# Side-chain replacements in an antibody Fv directed at a Phd_YefM antitoxin

The N-terminal methionine of the target, the Phd_YefM antitoxin from Hydromonas duriensis, lay against a light-chain loop of the starting antibody Fv. All structures and outcomes here came from computation, not measurement.

Target sequence: MLTLTSSEAQNTFGSVIDRSQREIVSVTRRGRVATLVMSPQVLEDYVDGILAMQAERNGMLTAEESEAVLNKFRHA

Starting design: VH: QVQLVQSGAEVKKPGASVKVSCKASGYTFTDSYMHWVRQAPGQGLEWMGYINPDTGFAEYNQKFKDRVTMTRDTSTSTVYMELSSLRSEDTAVYYCAREKGFTSIIDYWGQGTLVTVSS VL: DVVMTQSPLSLPVTLGQPASISCRSSQSLVDFLGINYLHWFQQRPGQSPRRLIYKASNRASGVPDRFSGSGSGTDFTLKISRVEAEDVGVYYCSQSNQLPFTFGGGTKVEIK

Predicted complex (target, then binder):
């Protein structure tokens, strides 16, 4: 994912907003991630994928169904 | 099948502008960022910026920010890069390059457009 | 800007022999999920660049298995296990961890 220092994020804030509609943008402070920027839809997609992975571990989804859900996280 | 087809070679004088087009096909045009990368003769690759074809938002390498404009036409699935105030050092092959979705991963490149700047 | 340093700049190699290309970045390219945003492109003479390896070690579709990528953080390697005549060209590493995206200076692979 795109990873920016706080000053880089400030200087390119248009990119932070636009890209965060579809994926997570991480912002660092002193070399550590301090903030993640994401739209509500990106957050929802990640939550749905976590729940699907938990259901797969419990044997509730086929591999094909699980791959379809996991692909939302890889491509969102 | 993804294809990026660019406009033909151009010869320009210093101080002029050039507008290069890149027509995309084989995928949903608005689902992927489009990048522009140039290559001076015998040199490496230099990233110029990208455009989100869905929103029209563009981000430019600071080196070109005052001289480059990227636009798109969703009805023709075409992106454009315009570089103004041309100098001889702007002589290069200009590539459009697709980012797969919004993944920060470039996967397909256009054939390139040679822009020659000479007096 | 993240500086990408490739070595060697020129790599003459005998057909059928291995080749190895190094790429180093001035900053870590790993995100907080442990994914490295380091990629390799191949540019054959007179052609556009082509994606070879993405996310340090994943071969792109249609890329022969003699190509492999490895490394993490700031130190990455592209290997060709047995060089073939079609492998002639310039190889570039690139980072997309942060803006601006940047490329290494290239490694020219030639048959000697």
């Amino acid at each position: 994912m795109l990873t920016l220092t706080s000053s880089e994020a400030q200087n390119t804030f248009g990119s932070v907003i636009d890209r965060s509609q579809r994926e997570i943008v991480s912002v660092t402070r002193r070399g550590r991630v301090a903030t993640l920027v994401m739209s509500p839809q990106v957050l929802e997609d990640y939550v749905d994928g976590i729940l699907a992975m938990q259901a797969e571990r419990n044997g509730m989804l086929t591999a094909e169904e699980s791959e379809a859900v996991l692909n939302k996280f890889r491509h969102a | 099948q993804v294809q990026l087809v660019q406009s033909g070679a151009e010869v320009k004088k210093p101080g002029a502008s050039v507008k290069v087009s890149c027509k995309a096909s084989g995928y949903t045009f608005t689902d992927s960022y489009m990048h522009w990368v140039r290559q001076a003769p015998g040199q490496g690759l230099e990233w110029m910026g990208y455009i989100n074809p869905d929103t029209g938002f563009a981000e430019y390498n600071q080196k070109f920010k005052d001289r480059v404009t990227m636009t798109r036409d969703t009805s023709t699935s075409t992106v454009y890069m315009e570089l103004s105030s041309l100098r001889s050092e702007d002589t290069a092959v200009y590539y459009c390059a697709r980012e797969k979705g919004f993944t920060s991963i470039i996967d397909y490149w256009g054939q390139g457009t040679l822009v020659t700047v000479s007096s | 800007d993240v500086v990408m340093t490739q070595s060697p700049l020129s790599l003459p190699v005998t057909l059928g022999q291995p080749a190895s290309i190094s790429c180093r970045s001035s900053q870590s390219l790993v995100d907080f999920l442990g994914i490295n945003y380091l990629h390799w492109f191949q540019q054959r003479p007179g052609q556009s660049p082509r994606r070879l390896i993405y996310k340090a070690s994943n071969r792109a579709s249609g890329v022969p298995d003699r190509f492999s990528g490895s490394g993490s953080g700031t130190d990455f390697t592209l290997k060709i296990s047995r060089v073939e005549a079609e492998d002639v060209g310039v190889y570039y590493c690139s980072q997309s961890n942060q803006l601006p995206f940047t490329f290494g200076g290239g490694t020219k692979v030639e048959i000697k």

Binder residues are marked HC (heavy chain) or LC (light chain), and unmarked residues belong to the target. Numbering is sequential along each chain and follows no antibody scheme.

Initially, the light chain held M1, L2 and T3, while the heavy chain covered a helix bearing G14, S15, D18, R19 and R22. Each mutant was built from and compared with the current lead, at first the starting design.

## The N-terminus and the charged helix

LC D31S with LC Y37G was predicted to bind about as well as the starting design. Both original side chains had rested against M1 and hydrogen-bonded to its backbone. Serine kept only the packing, and glycine made no stable contact, suggesting that these hydrogen bonds were dispensable. The pair was not retained.

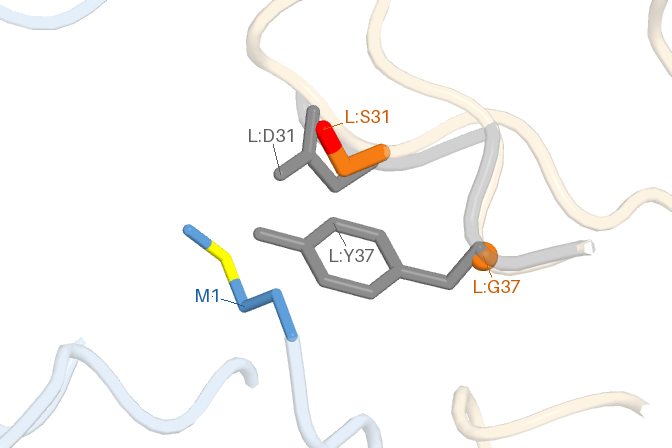
LC D31S and LC Y37G near M1, with the old binder overlaid on the new pose, old side chains in gray, new ones in orange and the target in blue. In every panel, a dashed line is a polar contact in that particular model; the text follows the consensus of the predictions, so the two can differ.

The modelled grip loosened with HC F57H, HC E99Y and HC T103Y. HC F57 had covered G14, S15 and D18, HC E99 had formed a salt bridge with R19, and HC T103 had grazed E23. The mutant could not be placed reliably. Losing the charge pair or making the ring more polar may have contributed.

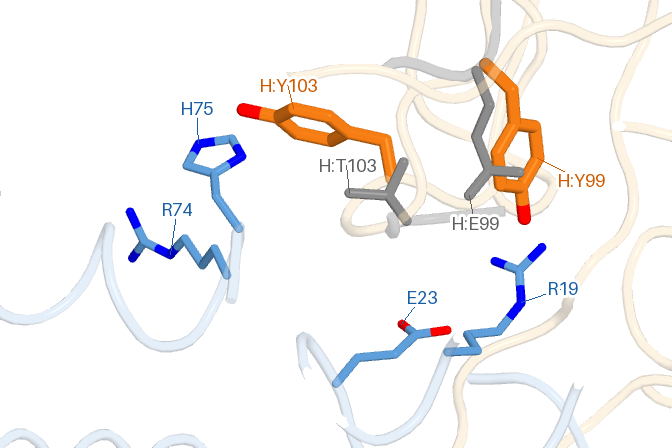
HC T103Y and HC E99Y, overlaid on the earlier pose, near R19, E23, R74 and H75.

With LC F32W, the predicted grip was no tighter or looser, and the lead stood. Phenylalanine had contacted M1, V33 and L36, and tryptophan kept M1 and L36. This nonpolar patch apparently accepted a larger ring without rewarding it.

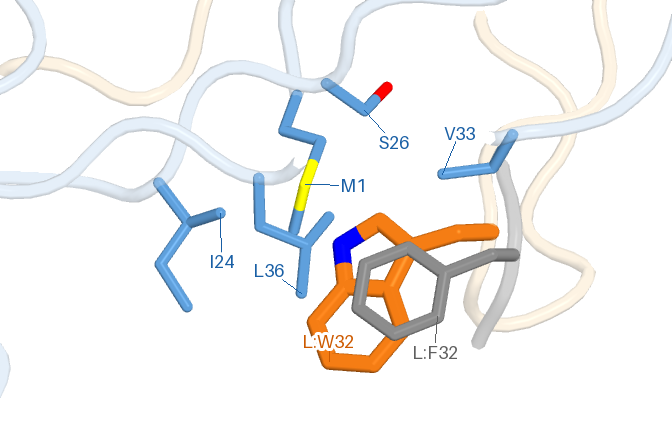
LC F32W among M1, I24, S26, V33 and L36.

HC D31S, HC F102G and LC N97L together gave a looser binder in the prediction. HC D31 had brushed R22, HC F102 had lain against it, and LC N97 had shared a backbone hydrogen bond with T3. No dependable binding arrangement emerged. Stripping the ring from beside R22 was a plausible cost, but was not tested alone.

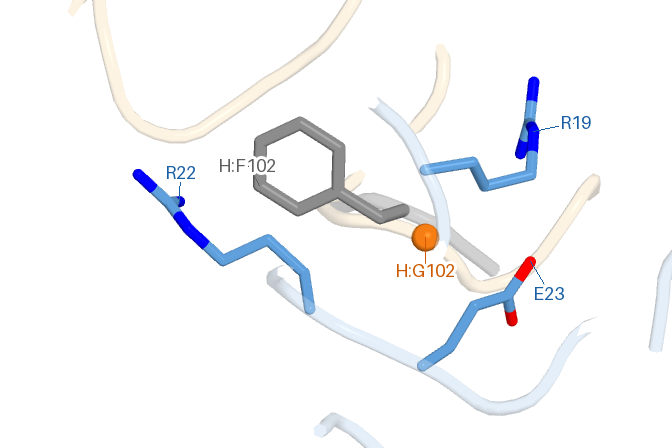
HC F102G, overlaid on the earlier pose, near R19, R22 and E23.

## CDR-H3, CDR-L3 and their neighbours

Carrying HC A58T, HC S104T and LC Q98Y, the binder formed a stronger predicted interaction and became the current lead. LC Y98 settled against T3, where glutamine had only skimmed L2, T3, L4 and E8. HC T58 gained a light contact with S15. HC T104 gave up serine's hydrogen bond to R19 and merely grazed L2 and R19, while the HC F102 backbone gained a hydrogen bond to that arginine. The broad tyrosine ring may have helped, although no replacement was isolated.

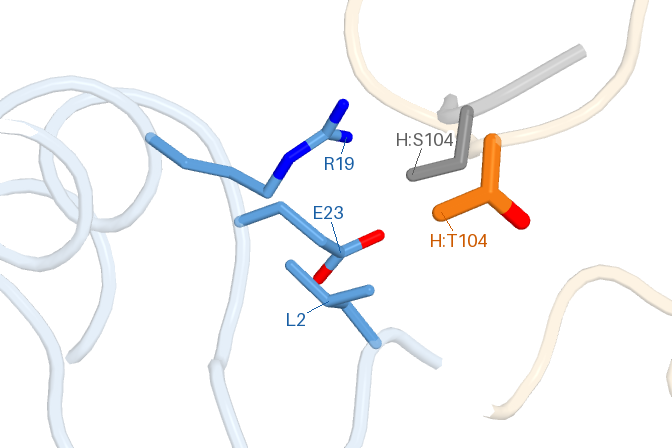
HC S104T near L2, R19 and E23.

Adding HC D31S and HC K100G was expected to tighten binding, and both were carried forward. HC S31 brushed R22 as aspartate had, and HC G100 just reached R22, whereas lysine had made no lasting contact. Elsewhere, HC F102 left R19 and R22 for H75, HC Y33 came against R22, and HC T104 met E23. Glycine may have let CDR-H3 rearrange, and removing a positive charge may have suited the target's arginines.

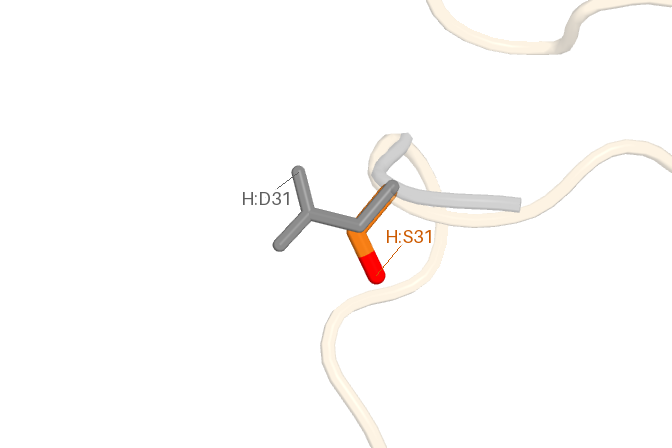
HC D31S, with the old binder overlaid on the new pose and no target residue close enough to draw.

LC N97S was predicted to bind about as well as the current lead and was not kept. Serine lost asparagine's hydrogen bond to the M1 backbone but preserved the main-chain bond with T3, which needs no particular side chain. HC F102 also lost H75, without evident cost.

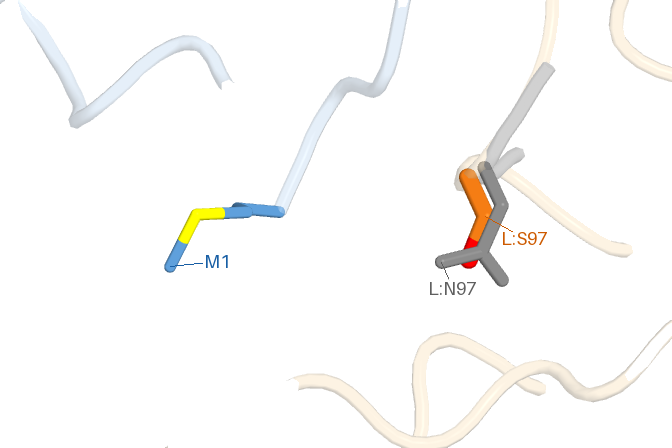
LC N97S beside M1.

The computed grip loosened with HC T55P, LC N97D and LC F101L. Proline, lacking threonine's hydroxyl, lost the hydrogen bond to D18 and most of the contact. Leucine failed to hold L2 as phenylalanine had, while LC D97 kept the bonds to M1 and T3. Nearby, LC D31 lost its hydrogen bond to M1, and LC L33 lost its packing there. Both halves of the site were disturbed, so the cause remained unassigned.

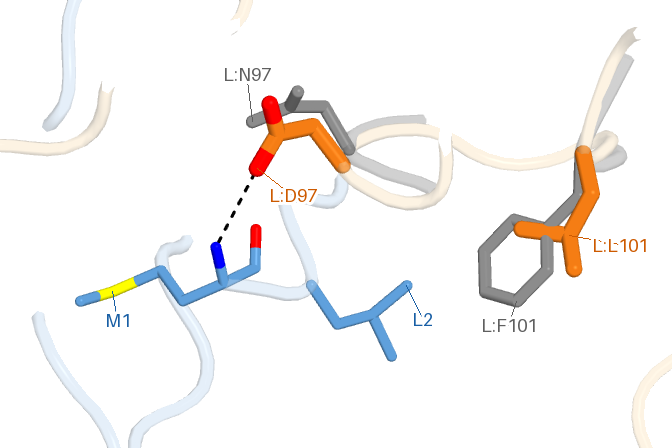
LC N97D and LC F101L near M1 and L2.

## Aromatic and charged contacts across the site

With HC E99S, LC D31S and LC F32L, the predicted grip was far looser. In the current lead, HC E99 formed salt bridges with R19 and R22, LC D31 hydrogen-bonded to the M1 backbone, and LC F32 covered M1 and L36. The mutant's position was too uncertain to interpret. Both mutants lacking HC E99 fared poorly, consistent with a need for its negative charge, although each carried other replacements.

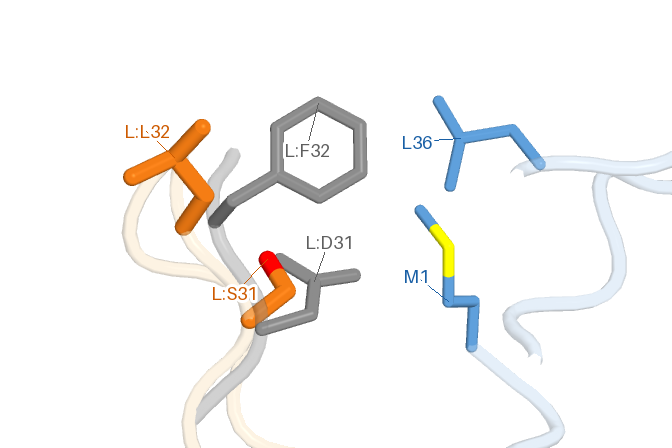
LC F32L and LC D31S, overlaid on the earlier pose, near M1 and L36.

HC Y50L with HC F57W made a looser binder in the model. Leucine scarcely reached R19, against which tyrosine had rested. Tryptophan kept phenylalanine's contacts with G14, S15 and D18 and added a hydrogen bond to S15, and HC N52 gained one to R22. However, packing by HC T55 against D18 and by HC E59 against T12 was lost, and HC E99 approached the like-charged E23. These costs apparently outweighed the new bonds.

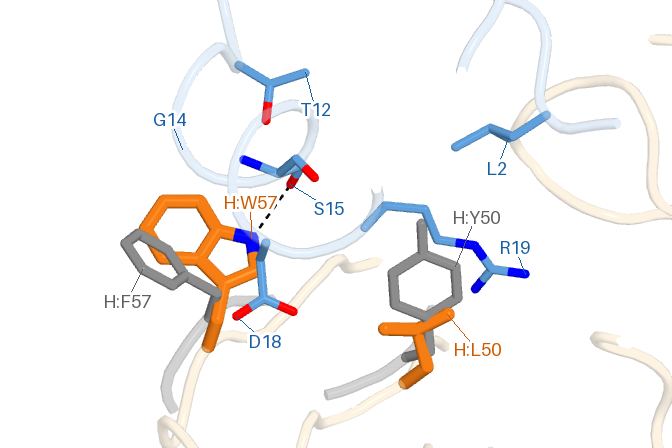
HC F57W and HC Y50L near G14, S15, D18 and R19.

Carrying HC F102W, the binder formed a predicted interaction matching that of the current lead, which stayed in place. Phenylalanine had leaned on H75, whereas tryptophan found no stable partner. The H75 contact therefore seemed to contribute little.

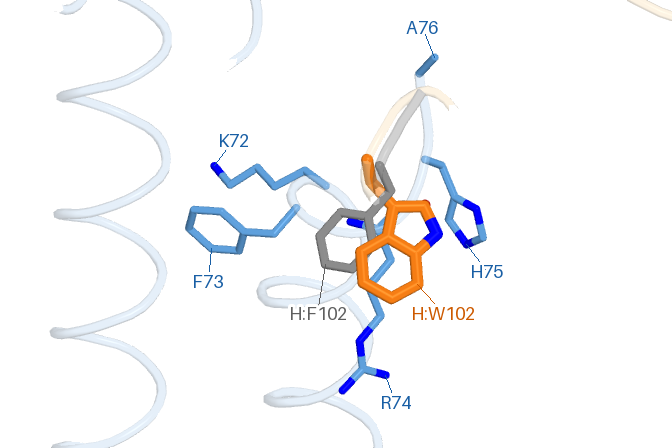
HC F102W beside the target segment from K72 to A76.

Adding LC F32G was expected to weaken binding. The ring had covered M1 and L36, but glycine, with no side chain, kept only a faint contact with M1. Together with the tolerance of tryptophan, this single replacement suggested that the patch needed a bulky nonpolar partner.

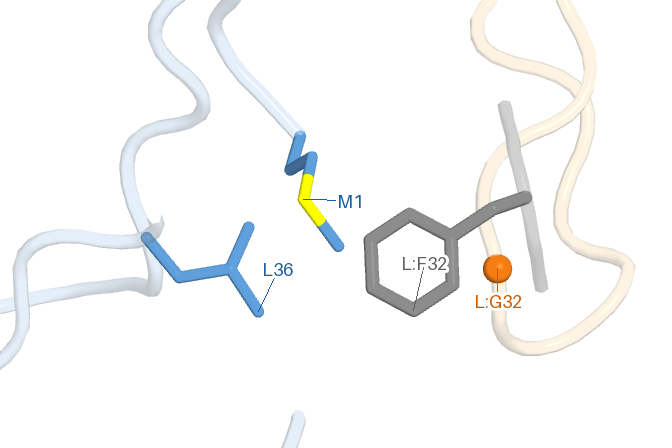
LC F32G near M1 and L36.

LC Y37F with LC Y98F was predicted to bind less well than the current lead. The rings still met M1 and T3, respectively, and neither deleted hydroxyl had been hydrogen-bonded to the target in the lead. Local contacts thus did not explain the result. Farther away, HC F102 lost H75 and HC T104 lost E23, possibly reflecting an indirect shift.

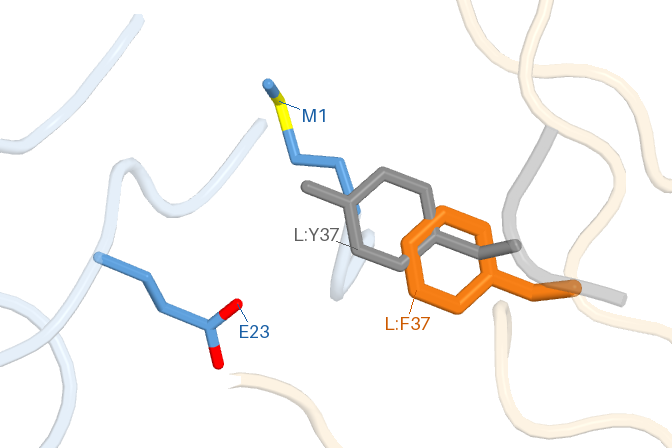
LC Y37F near M1 and E23.

## Polar contacts of CDR-H2, CDR-H1 and the light chain

The modelled grip tightened with HC E59T, which became the current lead. Glutamate had lain against T12 and hydrogen-bonded to T12 and S15, whereas threonine only brushed S15. The contacts offered no explanation for the gain. Possibly a short, neutral side chain avoided the cost of drawing a carboxylate out of water beside uncharged partners.

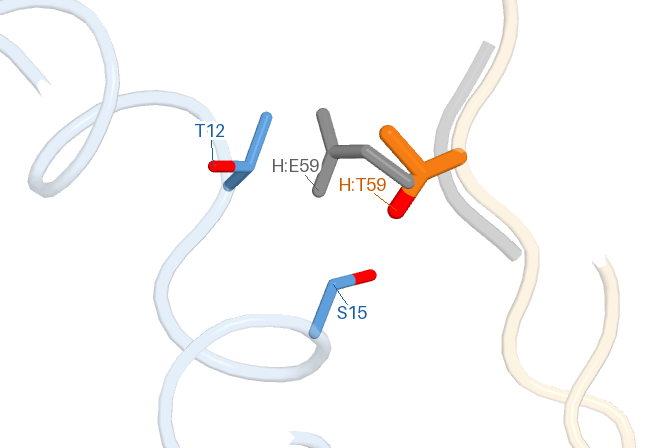
HC E59T near T12 and S15.

With HC S32T, LC Y37D and LC N97S, the predicted grip was no tighter or looser, and the lead was unchanged. HC T32 grazed R22 as serine had. LC D37 exchanged ring packing against M1 for a hydrogen bond to its backbone, while LC S97 lost its own bond to M1 and kept T3. These changes may have offset one another.

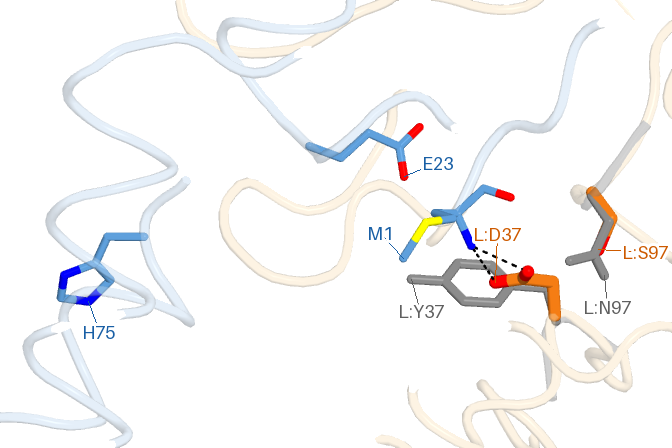
LC N97S and LC Y37D near M1, E23 and H75.

HC Y33G with HC T55K gave a far looser binder in the prediction. HC Y33 had hydrogen-bonded to D18 and the R19 backbone while lying against R19 and R22, and HC T55 had also bonded to D18. No trustworthy complex was obtained. Glycine could supply none of tyrosine's side-chain interactions, and lysine may have been repelled by the arginines, but the two effects were not separated.

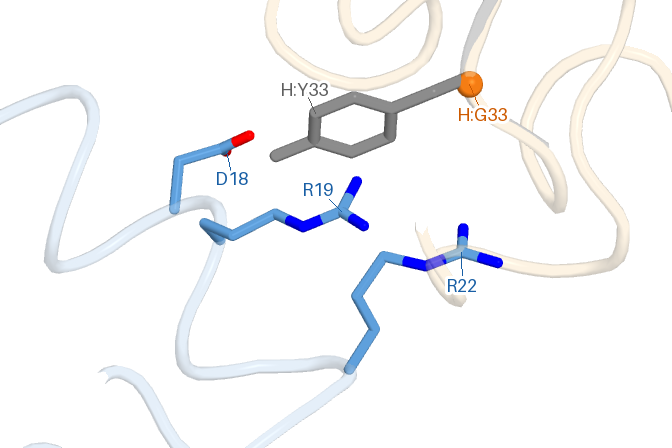
HC Y33G, overlaid on the earlier pose, near D18, R19 and R22.

Adding only LC Y37D and LC N97S was expected to make no difference to binding, and neither was adopted. Aspartate again replaced packing against M1 with a hydrogen bond to its backbone, and serine kept only the T3 bond. Since LC N97S alone had been neutral, the LC Y37 ring appeared dispensable, and HC S32T seemed to have added nothing.

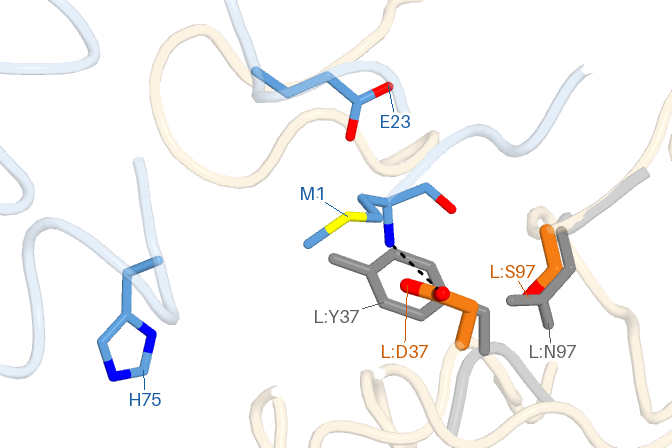
LC N97S and LC Y37D shown with M1, E23 and H75.

## The complete interface

The best design combined HC D31S, HC A58T, HC E59T, HC K100G, HC S104T and LC Q98Y. It was predicted to bind far better than the starting design, with moderate confidence in its modelled interface.

Final design: VH: QVQLVQSGAEVKKPGASVKVSCKASGYTFTSSYMHWVRQAPGQGLEWMGYINPDTGFTTYNQKFKDRVTMTRDTSTSTVYMELSSLRSEDTAVYYCAREGGFTTIIDYWGQGTLVTVSS VL: DVVMTQSPLSLPVTLGQPASISCRSSQSLVDFLGINYLHWFQQRPGQSPRRLIYKASNRASGVPDRFSGSGSGTDFTLKISRVEAEDVGVYYCSQSNYLPFTFGGGTKVEIK

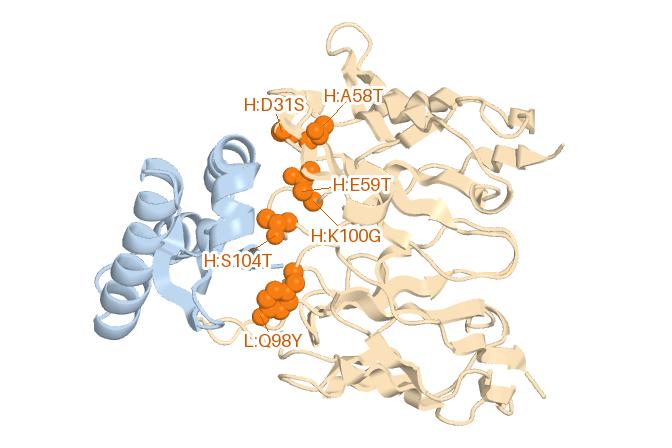
The final complex, with the target in pale blue, the binder in pale orange and side chains that differ from the start as orange spheres.

At the charged helix, the predictions favored aromatic surfaces combined with matched polar groups. HC Y33 spanned D18, R19 and R22, flanked by the rings of HC Y50 and HC F57. HC N52 and HC T55 hydrogen-bonded to D18, and acidic HC E99 paired with both arginines. Support for these positions came from modelled contacts and combined replacements, whereas the preference for threonine over glutamate at HC 59 was isolated.

At the N-terminus, the predictions favored a large aromatic residue at LC 32 against M1 and L36. The best design also placed nonpolar LC L99 and LC F101 against L2, and held T3 through LC Y98 and the LC N97 backbone. LC Y98, HC G100 and the other retained replacements from their two groups were supported only in combination.

The predictions argued against glycine in place of contacting rings at LC 32 or HC 33, and against combinations that removed the HC E99 charge, the hydrogen bonds to D18, or the hydroxyls of both LC Y37 and LC Y98. No mutant that enlarged a ring to tryptophan improved predicted binding, and additional hydrogen bonds were no guarantee of a gain.